# Mutating a minibinder against a Sphingopyxis aminotransferase class V domain-containing protein

Target sequence: MAERFHLPPGATYLKSHSVGCQPRAAETLLRDRLLTPWRETGEAWPHWLEAIDQWRAALAGLIGAEAQDLCPATNVSAGLSRYISALGTATTRRTILLAPSAFPTIGYVASGLAAAGWKTGYLPADADVRDPASWAAALDDDVALVVAMHVSSVSGALTDVAAVAAAAKTAGARCIADCAQSVGVVPVTPALWGVDAVLGTSVKWLCGGPGAAWLWVAPHDRSTLDPMERGWWSHENPFEMDIADFRYAPDARRWWGGTPDVAPFILSTAGIGEIAAIGVPAIRGHNAALQAMLRDALEARTPQWRWPSGAIGGTLCIDTGTDQPRVAAALERHNLRADFRGSILRVSFHAYNDAADAHAAAEALS

Starting binder: SDEVLEKLREALDDEDISEQQAYELFSELVRHANTDEIAEEVMEVLEEYKDSDSPAVKEFIEEFEGFAEFRKLNKAR

A model of the two together, with the target as the first chain:
């Protein structure tokens, strides 16, 4: 696996939950699909648009979706804002329901929409986000949208988003799953879940670098919701060039907006290609085995820490409490690359990790 | 062990198995499937459930099949 990725030399890399390692294929793909057409053809755009179509197809294959349901976005925040802008004309409901443990950008986007009449609702702080009854109890007749984190970035909790989507549907609300912490390490299957949309990014588990986020919109909404962000690439015929006559594209391209980004999606294609070649189920099993190895070696020796309970995604999120300064020093001393959210240590294993990495972490952190 | 395989059958017979229960079982199985013989015994049990309508059971089978194959590739290193 290390022969497929550039790994930091001399380090134990345990933070793929933040930045996945660079695929060795990334430079070749960027050269061949971005730089060479630009330099040599005098007709760069047909090649660049083909490269984005190849990205849509690659991601569609990875998540069991159709390419026509997928739209590029710069980041998760942009994708979410775009979706909510379209929802606002389809319903009179105005509450966006979140867990207080959601990634903060979700709350910031929602709070920014207050001027447009949107309100943010939260689950109780002590609610179990994995339990669909927690969501059902908070779903009232003003909730337009639930945003569920498929995997929490601070606890690692793995949520049954299909059950949350079913609860939302019963209450007349739509459901988005944010898959930033799952895609590439936990199976993501939006069509089987029955969610209305999915948000994701390429920089973490997909090993695709920053700037290539995406929005999947379910077929029932893809062609009927009208996003406020329009641009010539949202147009049914982008080259028609009639300023007075806008018509939305019939598929997820309607959500795209202006001139597409290209380079981030080529890099994302390189990452998706390696993940798909290995297989997400294989990566999930490998990740789970290494998590279990680290827990078996370290948990009993750290009774003062709070280890996660129940189902988790790809990241062990361990609250080290007052030990955080000692643990941070140990990471530095032993050349381990992991990170913190407050006192919470985050450790993750990808396809390029092995048992030696889990043992090194156990030894360094004891 | 035979105890782990029996627990596996009991869990997979419950078509309403939760995602949490499936994860905990999977974590236990990957710790015990440390030889090709044991992994193959697990695969033989999983074959009995390949036509399950349960999304959780289908996902479990795919994840273990992927783990077993990836384990073989890593042994070649």
């Amino acid at each position: 696996m290390a022969e497929r990725f550039h790994l930091p030399p001399g380090a134990t890399y345990l933070k793929s939950h933040s930045v996945g390692c660079q695929p060795r294929a990334a430079e070749t793909l960027l050269r061949d699909r971005l730089l060479t057409p630009w330099r040599e053809t005098g007709e760069a755009w047909p090649h660049w648009l083909e490269a984005i179509d190849q990205w849509r197809a690659a991601l569609a294959g990875l998540i069991g979706a159709e390419a026509q349901d997928l739209c590029p976005a710069t980041n998760v925040s942009a994708g979410l804002s775009r979706y909510i802008s379209a929802l606002g004309t389809a319903t009179t409901r105005r509450t966006i329901l979140l867990a207080p443990s959601a990634f903060p950008t979700i709350g910031y986007v929602a709070s920014g929409l207050a001027a447009a009449g949107w309100k943010t609702g939260y689950l109780p702080a002590d609610a179990d986000v994995r339990d669909p009854a927690s969501w059902a109890a908070a779903l009232d007749d003003d909730v337009a949208l639930v945003v569920a984190m498929h995997v929490s970035s601070v606890s690692g909790a793995l949520t049954d988003v299909a059950a949350v989507a079913a609860a939302a549907k019963t209450a007349g609300a739509r459901c988005i799953a944010d898959c930033a912490q799952s895609v590439g390490v936990v199976p993501v299957t939006p069509a089987l879940w029955g969610v209305d949309a999915v948000l994701g990014t390429s920089v973490k588990w997909l090993c695709g670098g920053p700037g290539a986020a995406w929005l999947w919109v379910a077929p029932h909404d893809r062609s009927t919701l009208d996003p406020m962000e329009r641009g010539w690439w949202s147009h049914e015929n982008p080259f028609e060039m009639d300023i007075a006559d806008f018509r939305y594209a019939p598929d997820a391209r309607r959500w795209w907006g202006g001139t597409p980004d290209v380079a981030p999606f080529i890099l994302s294609t390189a990452g998706i290609g390696e993940i798909a070649a290995i297989g997400v189920p294989a990566i999930r099993g490998h990740n789970a085995a290494l998590q279990a190895m680290l827990r078996d070696a370290l948990e009993a020796r750290t009774p003062q820490w709070r280890w996660p309970s129940g189902a988790i995604g790809g990241t062990l999120c361990i609250d080290t409490g007052t030990d955080q300064p000692r643990v941070a020093a140990a990471l530095e001393r032993h050349n381990l690359r992991a990170d913190f959210r407050g006192s919470i240590l985050r450790v993750s294993f990808h396809a390029y990790n092995d048992a030696a990495d889990a043992h090194a972490a156990a030894e360094a952190l004891s | 062990s035979d105890e782990v395989l029996e627990k596996l059958r009991e869990a997979l017979d419950d078509e309403d198995i939760s995602e949490q229960q499936a994860y905990e079982l999977f974590s236990e199985l990957v710790r015990h499937a440390n030889t090709d013989e044991i992994a193959e015994e697990v695969m033989e049990v999983l074959e009995e459930y390949k036509d399950s309508d349960s999304p959780a059971v289908k996902e479990f089978i795919e994840e273990f099949e992927g783990f077993a194959e990836f384990r073989k590739l890593n042994k070649a290193r």

Every structure and binding effect here is a computational prediction, presumably a sensible guess but never a measurement.

1. Predicted engagement of the target wanes with R31S. The mutation replaces a long, positive side chain in the binder's helix 2 with a small polar one. Neither version has a reliable placement on the target, so contacts cannot explain the drop. The starting binder remains the parent sequence.

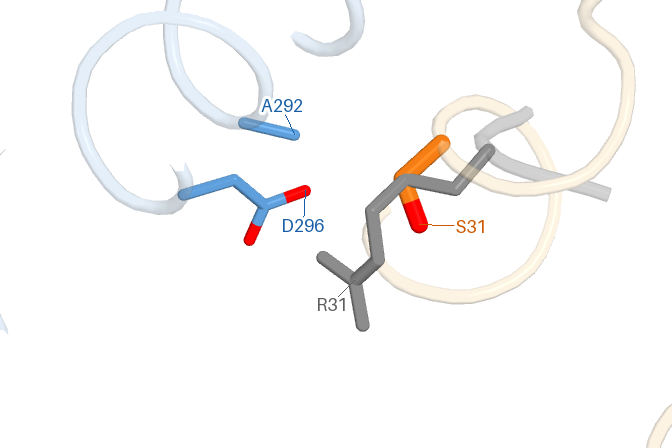
R31S near target A292 and D296, with the old side chain gray, the new one orange and target residues blue. The close-ups each come from a single predicted structure, whose polar contacts are dashed; only those that persist from model to model count as bonds in the text.

2. Under F70H, modelled affinity goes down. Helix 4 trades a hydrophobic ring for a smaller, more polar one. Losing nonpolar surface may matter, but there is still no dependable binding mode to check that against. F70 stays.

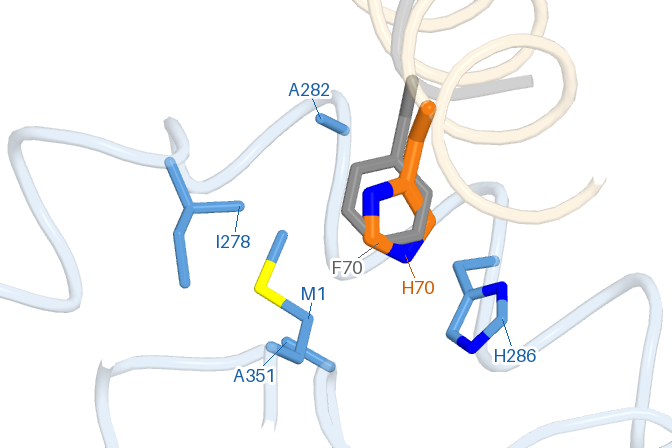
F70H with target M1, I278, A282, H286 and A351.

3. Set against the parent sequence, the A56Y/E63M variant shows superior predicted binding. The binder now takes a defined position, with both mutations in helix 4: Y56 grazes target A162, and M63 rests against target P281 and R284. Methionine plausibly suits the proline ring and arginine's hydrocarbon stem, though neither mutation can be credited alone. Both carry forward.

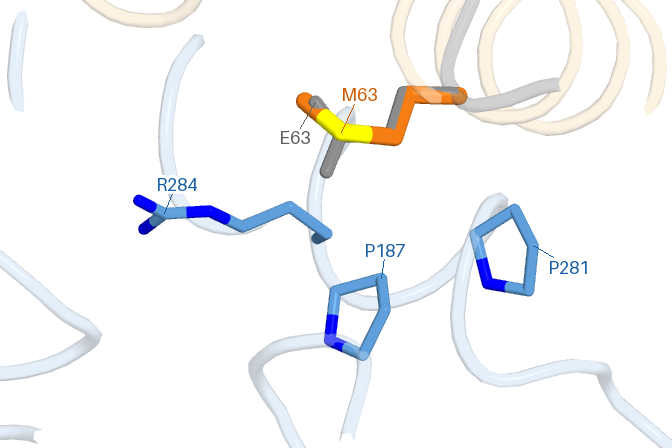
E63M with target P187, P281 and R284.

4. The binder is changed by R77K, with no net effect expected on binding. Its terminal arginine only brushes target M1, and lysine finds no lasting partner. The binder shifts, separating its E59 from target P187 and its M63 from target P281, apparently at little cost. R77 stays.

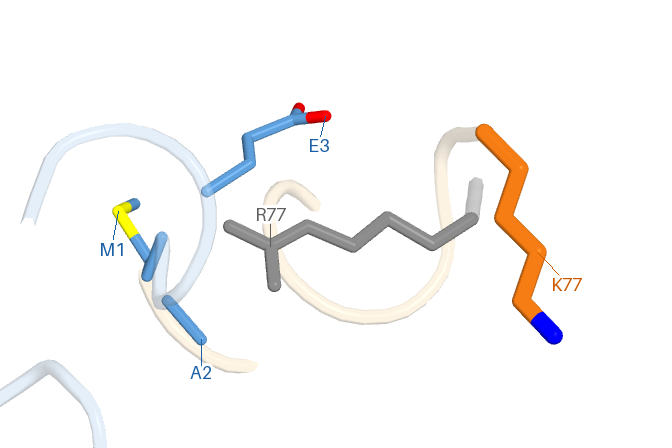
R77K with target M1, A2 and E3.

5. With E19D and R31Y together, computed engagement wanes sharply. In the parent's helix 2, E19 lies against target L158 and R31 forms a salt bridge with target D296. The variant can no longer be placed reliably. Aspartate shortens the reach and tyrosine removes the positive charge, so either or both could be responsible. Neither is kept.

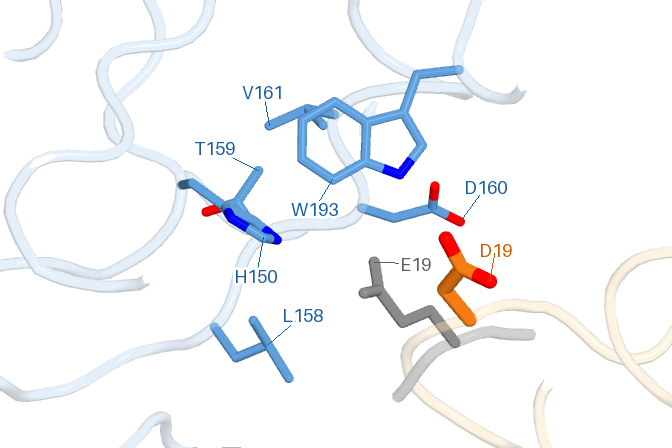
E19D with target residues including H150, L158 and D160.

6. Under F26N, predicted affinity falls. F26 in helix 2 covers target G285 and A288, whereas the asparagine variant has no clear binding mode. A polar amide is probably a poor match for a patch with no side chains to hydrogen bond to. The parent sequence stands.

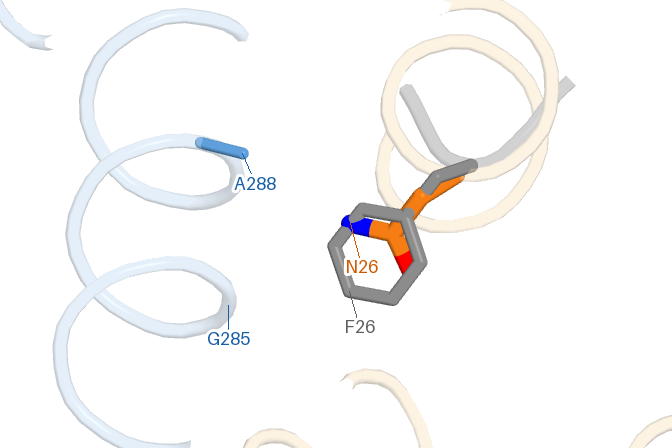
F26N with target G285 and A288.

7. Compared with the parent sequence, the E24D/R77Y variant is about equal in modelled binding. E24 in helix 2 touches target G310, but the shorter aspartate holds no consistent contact. At the binder's tail, Y77 swaps a glancing contact with target M1 for packing against target H286 and M293, plus a hydrogen bond to that histidine. Loss and gain may cancel, and neither mutation is adopted.

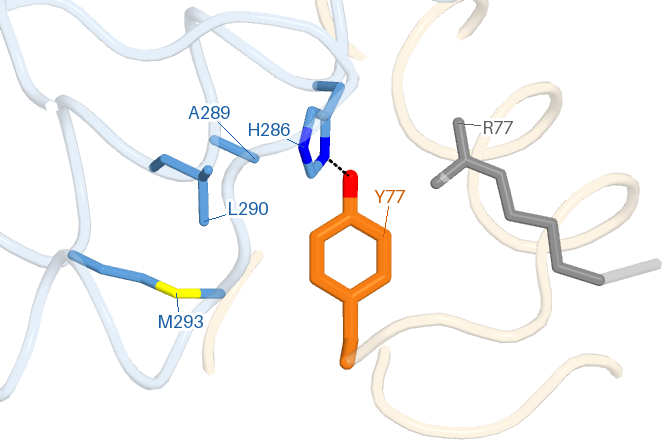
R77Y with target H286, A289, L290 and M293, the old binder superimposed on the new pose.

8. The binder takes Y23H, and enhanced binding is predicted. In helix 2, tyrosine contacts target L158, R284, A311 and I312, hydrogen bonding to target Q291 and the I312 backbone. Histidine keeps the packing with L158 and R284 and hydrogen bonds to R284 instead, while binder R31 gains contact with target R295. The smaller ring may let the helix seat better despite touching less. H23 joins the parent sequence.

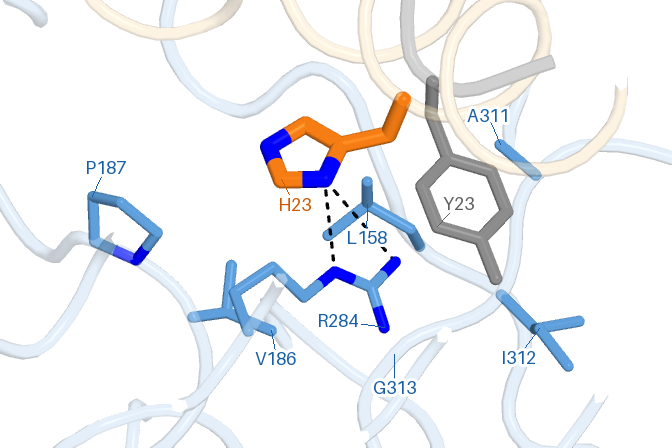
Y23H with target residues including L158, R284, A311 and I312.

9. Modelled engagement intensifies with N74E. In helix 4, asparagine only skims target H286 and D354, while the longer glutamate settles against D354. Extra reach may help, but two acidic side chains would ordinarily repel, so the contacts do not fully explain the gain. E74 is kept.

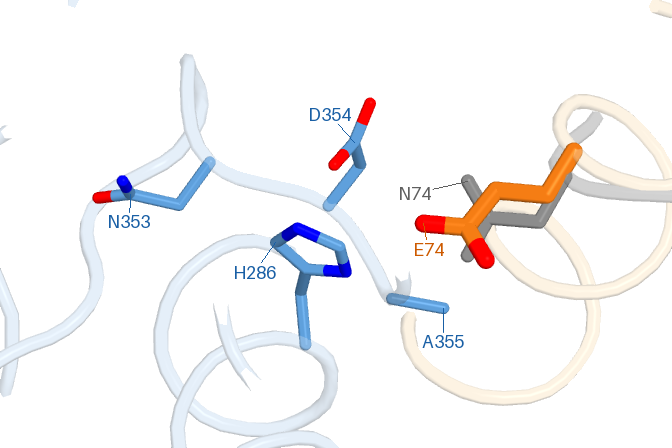
N74E with target H286, N353, D354 and A355.

10. Under M63R, expected affinity drops. Methionine sits against target P281 and R284, while arginine moves to target A288 as the binder shifts. Binder E19 leaves target H150 for G310 and the A311 backbone, binder Q20 loses target R130, and binder F26 gains target A289. Repulsion from the target's R284 could drive this rearrangement. M63 stays.

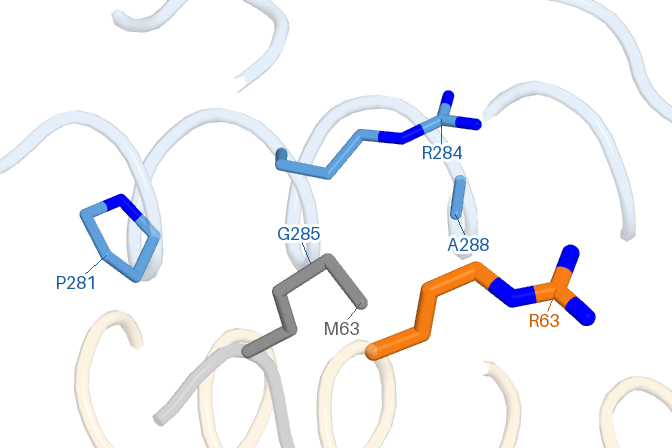
M63R with target P281, R284, G285 and A288.

11. Set beside the parent sequence, the E59L/E62F variant is inferior in computed binding. These helix 4 positions keep their target partners, P187 and P281 respectively. Binder E19 and Q20 gain contact with target L158, and Q20 hydrogen bonds to the target's R130 backbone. However, binder E19, H23 and M63 lose packing with target H150, R284 and P281, respectively. The hydrophobic replacements may unsettle the wider fit, and both are dropped.

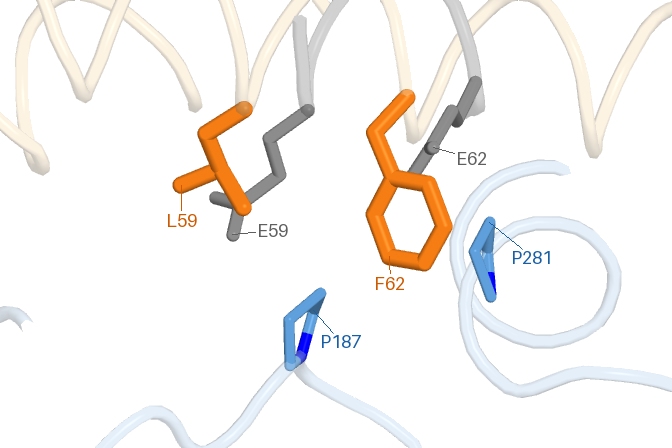
E59L and E62F with target P187 and P281.

12. The binder is changed by E62V alone, and predicted binding is impaired. Valine meets target P281 just as glutamate does, so the contacts offer no explanation. Glutamate's charge may be useful here, or the β-branched valine may suit the helix less well. E62 remains.

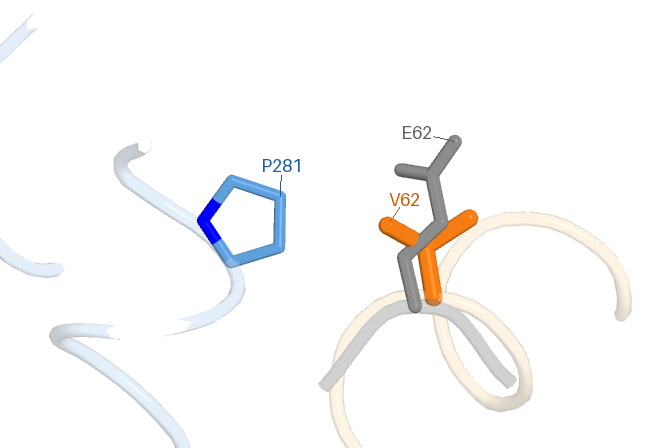
E62V with target P281.

13. Predicted engagement intensifies greatly with F26L. Phenylalanine lies over target G285 and A288, while leucine contacts R284 and A288. Further along helix 2, binder E19 gains target L158, and binder Q20 gains target D160 and a hydrogen bond to the target's R130 backbone. A smaller side chain that is still hydrophobic seems to let the helix fit more snugly. L26 enters the parent sequence.

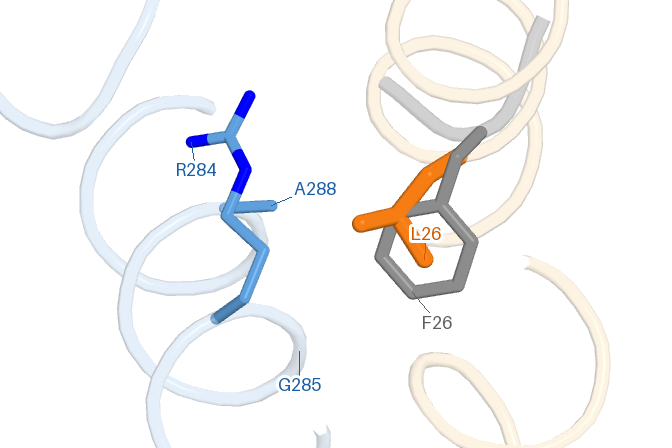
F26L with target R284, G285 and A288.

14. Under E19F, computed affinity goes down steeply. Binder E19 touches target H150 and L158 and hydrogen bonds to H150, though it sits near the target's negative D160. Phenylalanine removes that like-charge pairing and contacts all of these residues, and binder M63 gains target P187, but the hydrogen bond is gone. Its loss, or the ring's bulk, probably outweighs the added packing. E19 stays.

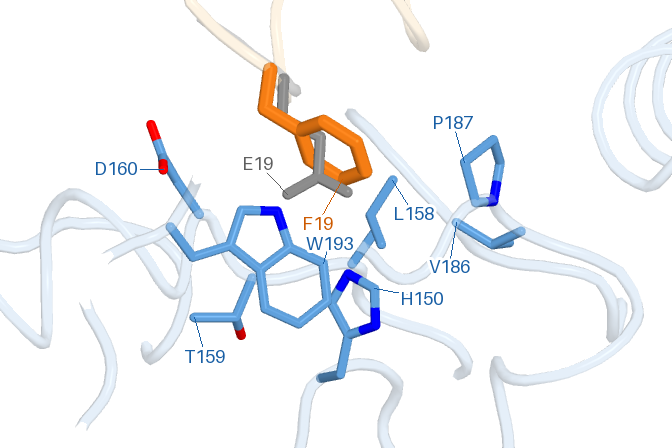
E19F with target residues including H150, L158 and D160.

15. Against the parent sequence, the L26Q variant has inferior modelled binding. Leucine's packing with target R284 and A288 gives way to faint contact with G285 and A288. As with asparagine in round 2, a polar amide appears ill suited to this patch. L26 is retained.

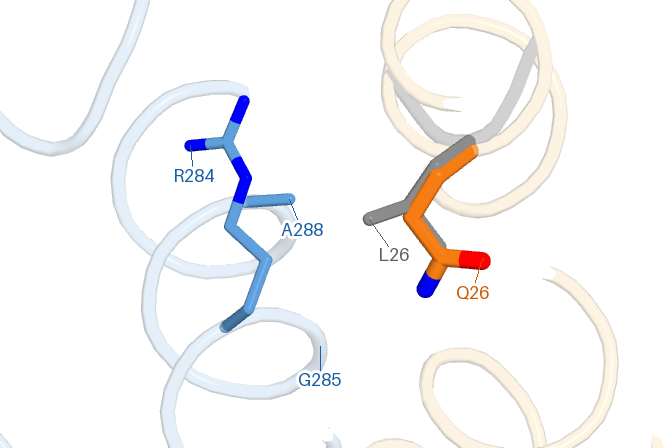
L26Q with target R284, G285 and A288.

16. The binder receives D13S, and no net effect on binding is predicted. Neither side chain at this helix 1 position stays in contact with the target, which likely explains the tolerance, although binder Q20 loses its packing with target R130. The parent sequence is unchanged.

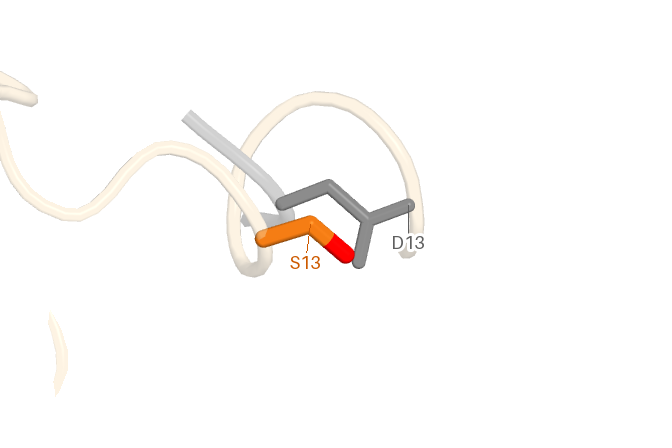
D13S, with no target residue near enough to draw.

The best design overall comes from round 13. It carries Y23H, F26L, A56Y, E63M and N74E, and is predicted to bind far better than the starting binder, through a confidently modelled interface.

Final binder: SDEVLEKLREALDDEDISEQQAHELLSELVRHANTDEIAEEVMEVLEEYKDSDSPYVKEFIEMFEGFAEFRKLEKAR

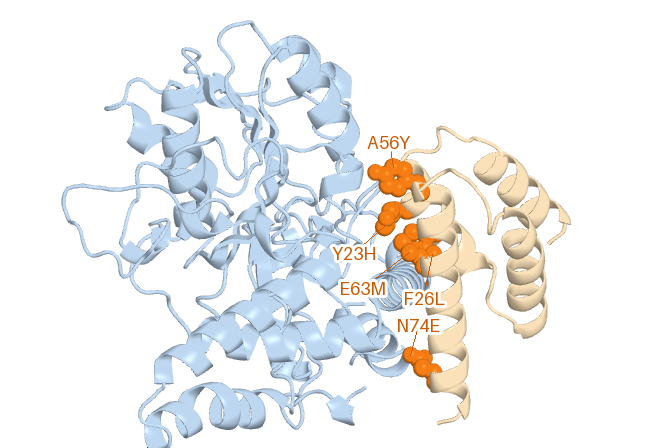
The final complex, with the target pale blue, the binder pale orange and side chains that differ from the start as orange spheres.

The predictions favor a binder that meets this target with helices 2 and 4. Early in helix 2, they favor polar side chains that hydrogen bond: E19 to target H150, Q20 to the target backbone at R130 and L158, and H23 to target R284. Binder E24 also bonds to the target's A311 backbone, though its importance is not isolated. Further along, position 26 does best with a medium-sized hydrophobic residue, leucine, against target R284 and A288. Binder V30 covers target A288 and A289, and the positive R31 pairs with target D296.

In helix 4, the favored design has a nonpolar center: M63 against target P281 and R284, F67 over target G285 and A289, and F70 among target M1, I278, A282, H286 and A351. Binder P55 and Y56 rest on target L192, while glutamates 59, 62 and 74 meet target P187, P281 and D354, respectively.

The predictions argue against phenylalanine at binder position 19, polar amides at 26, serine at 31, valine at 62, arginine at 63 and histidine at 70, as well as the pairs E19D/R31Y and E59L/E62F. The mutations tried at 13 and 77 bring no net gain. Overall, they favor well-sized hydrophobic side chains along the target's P281 to A289 stretch, with the flanking polar residues preserved.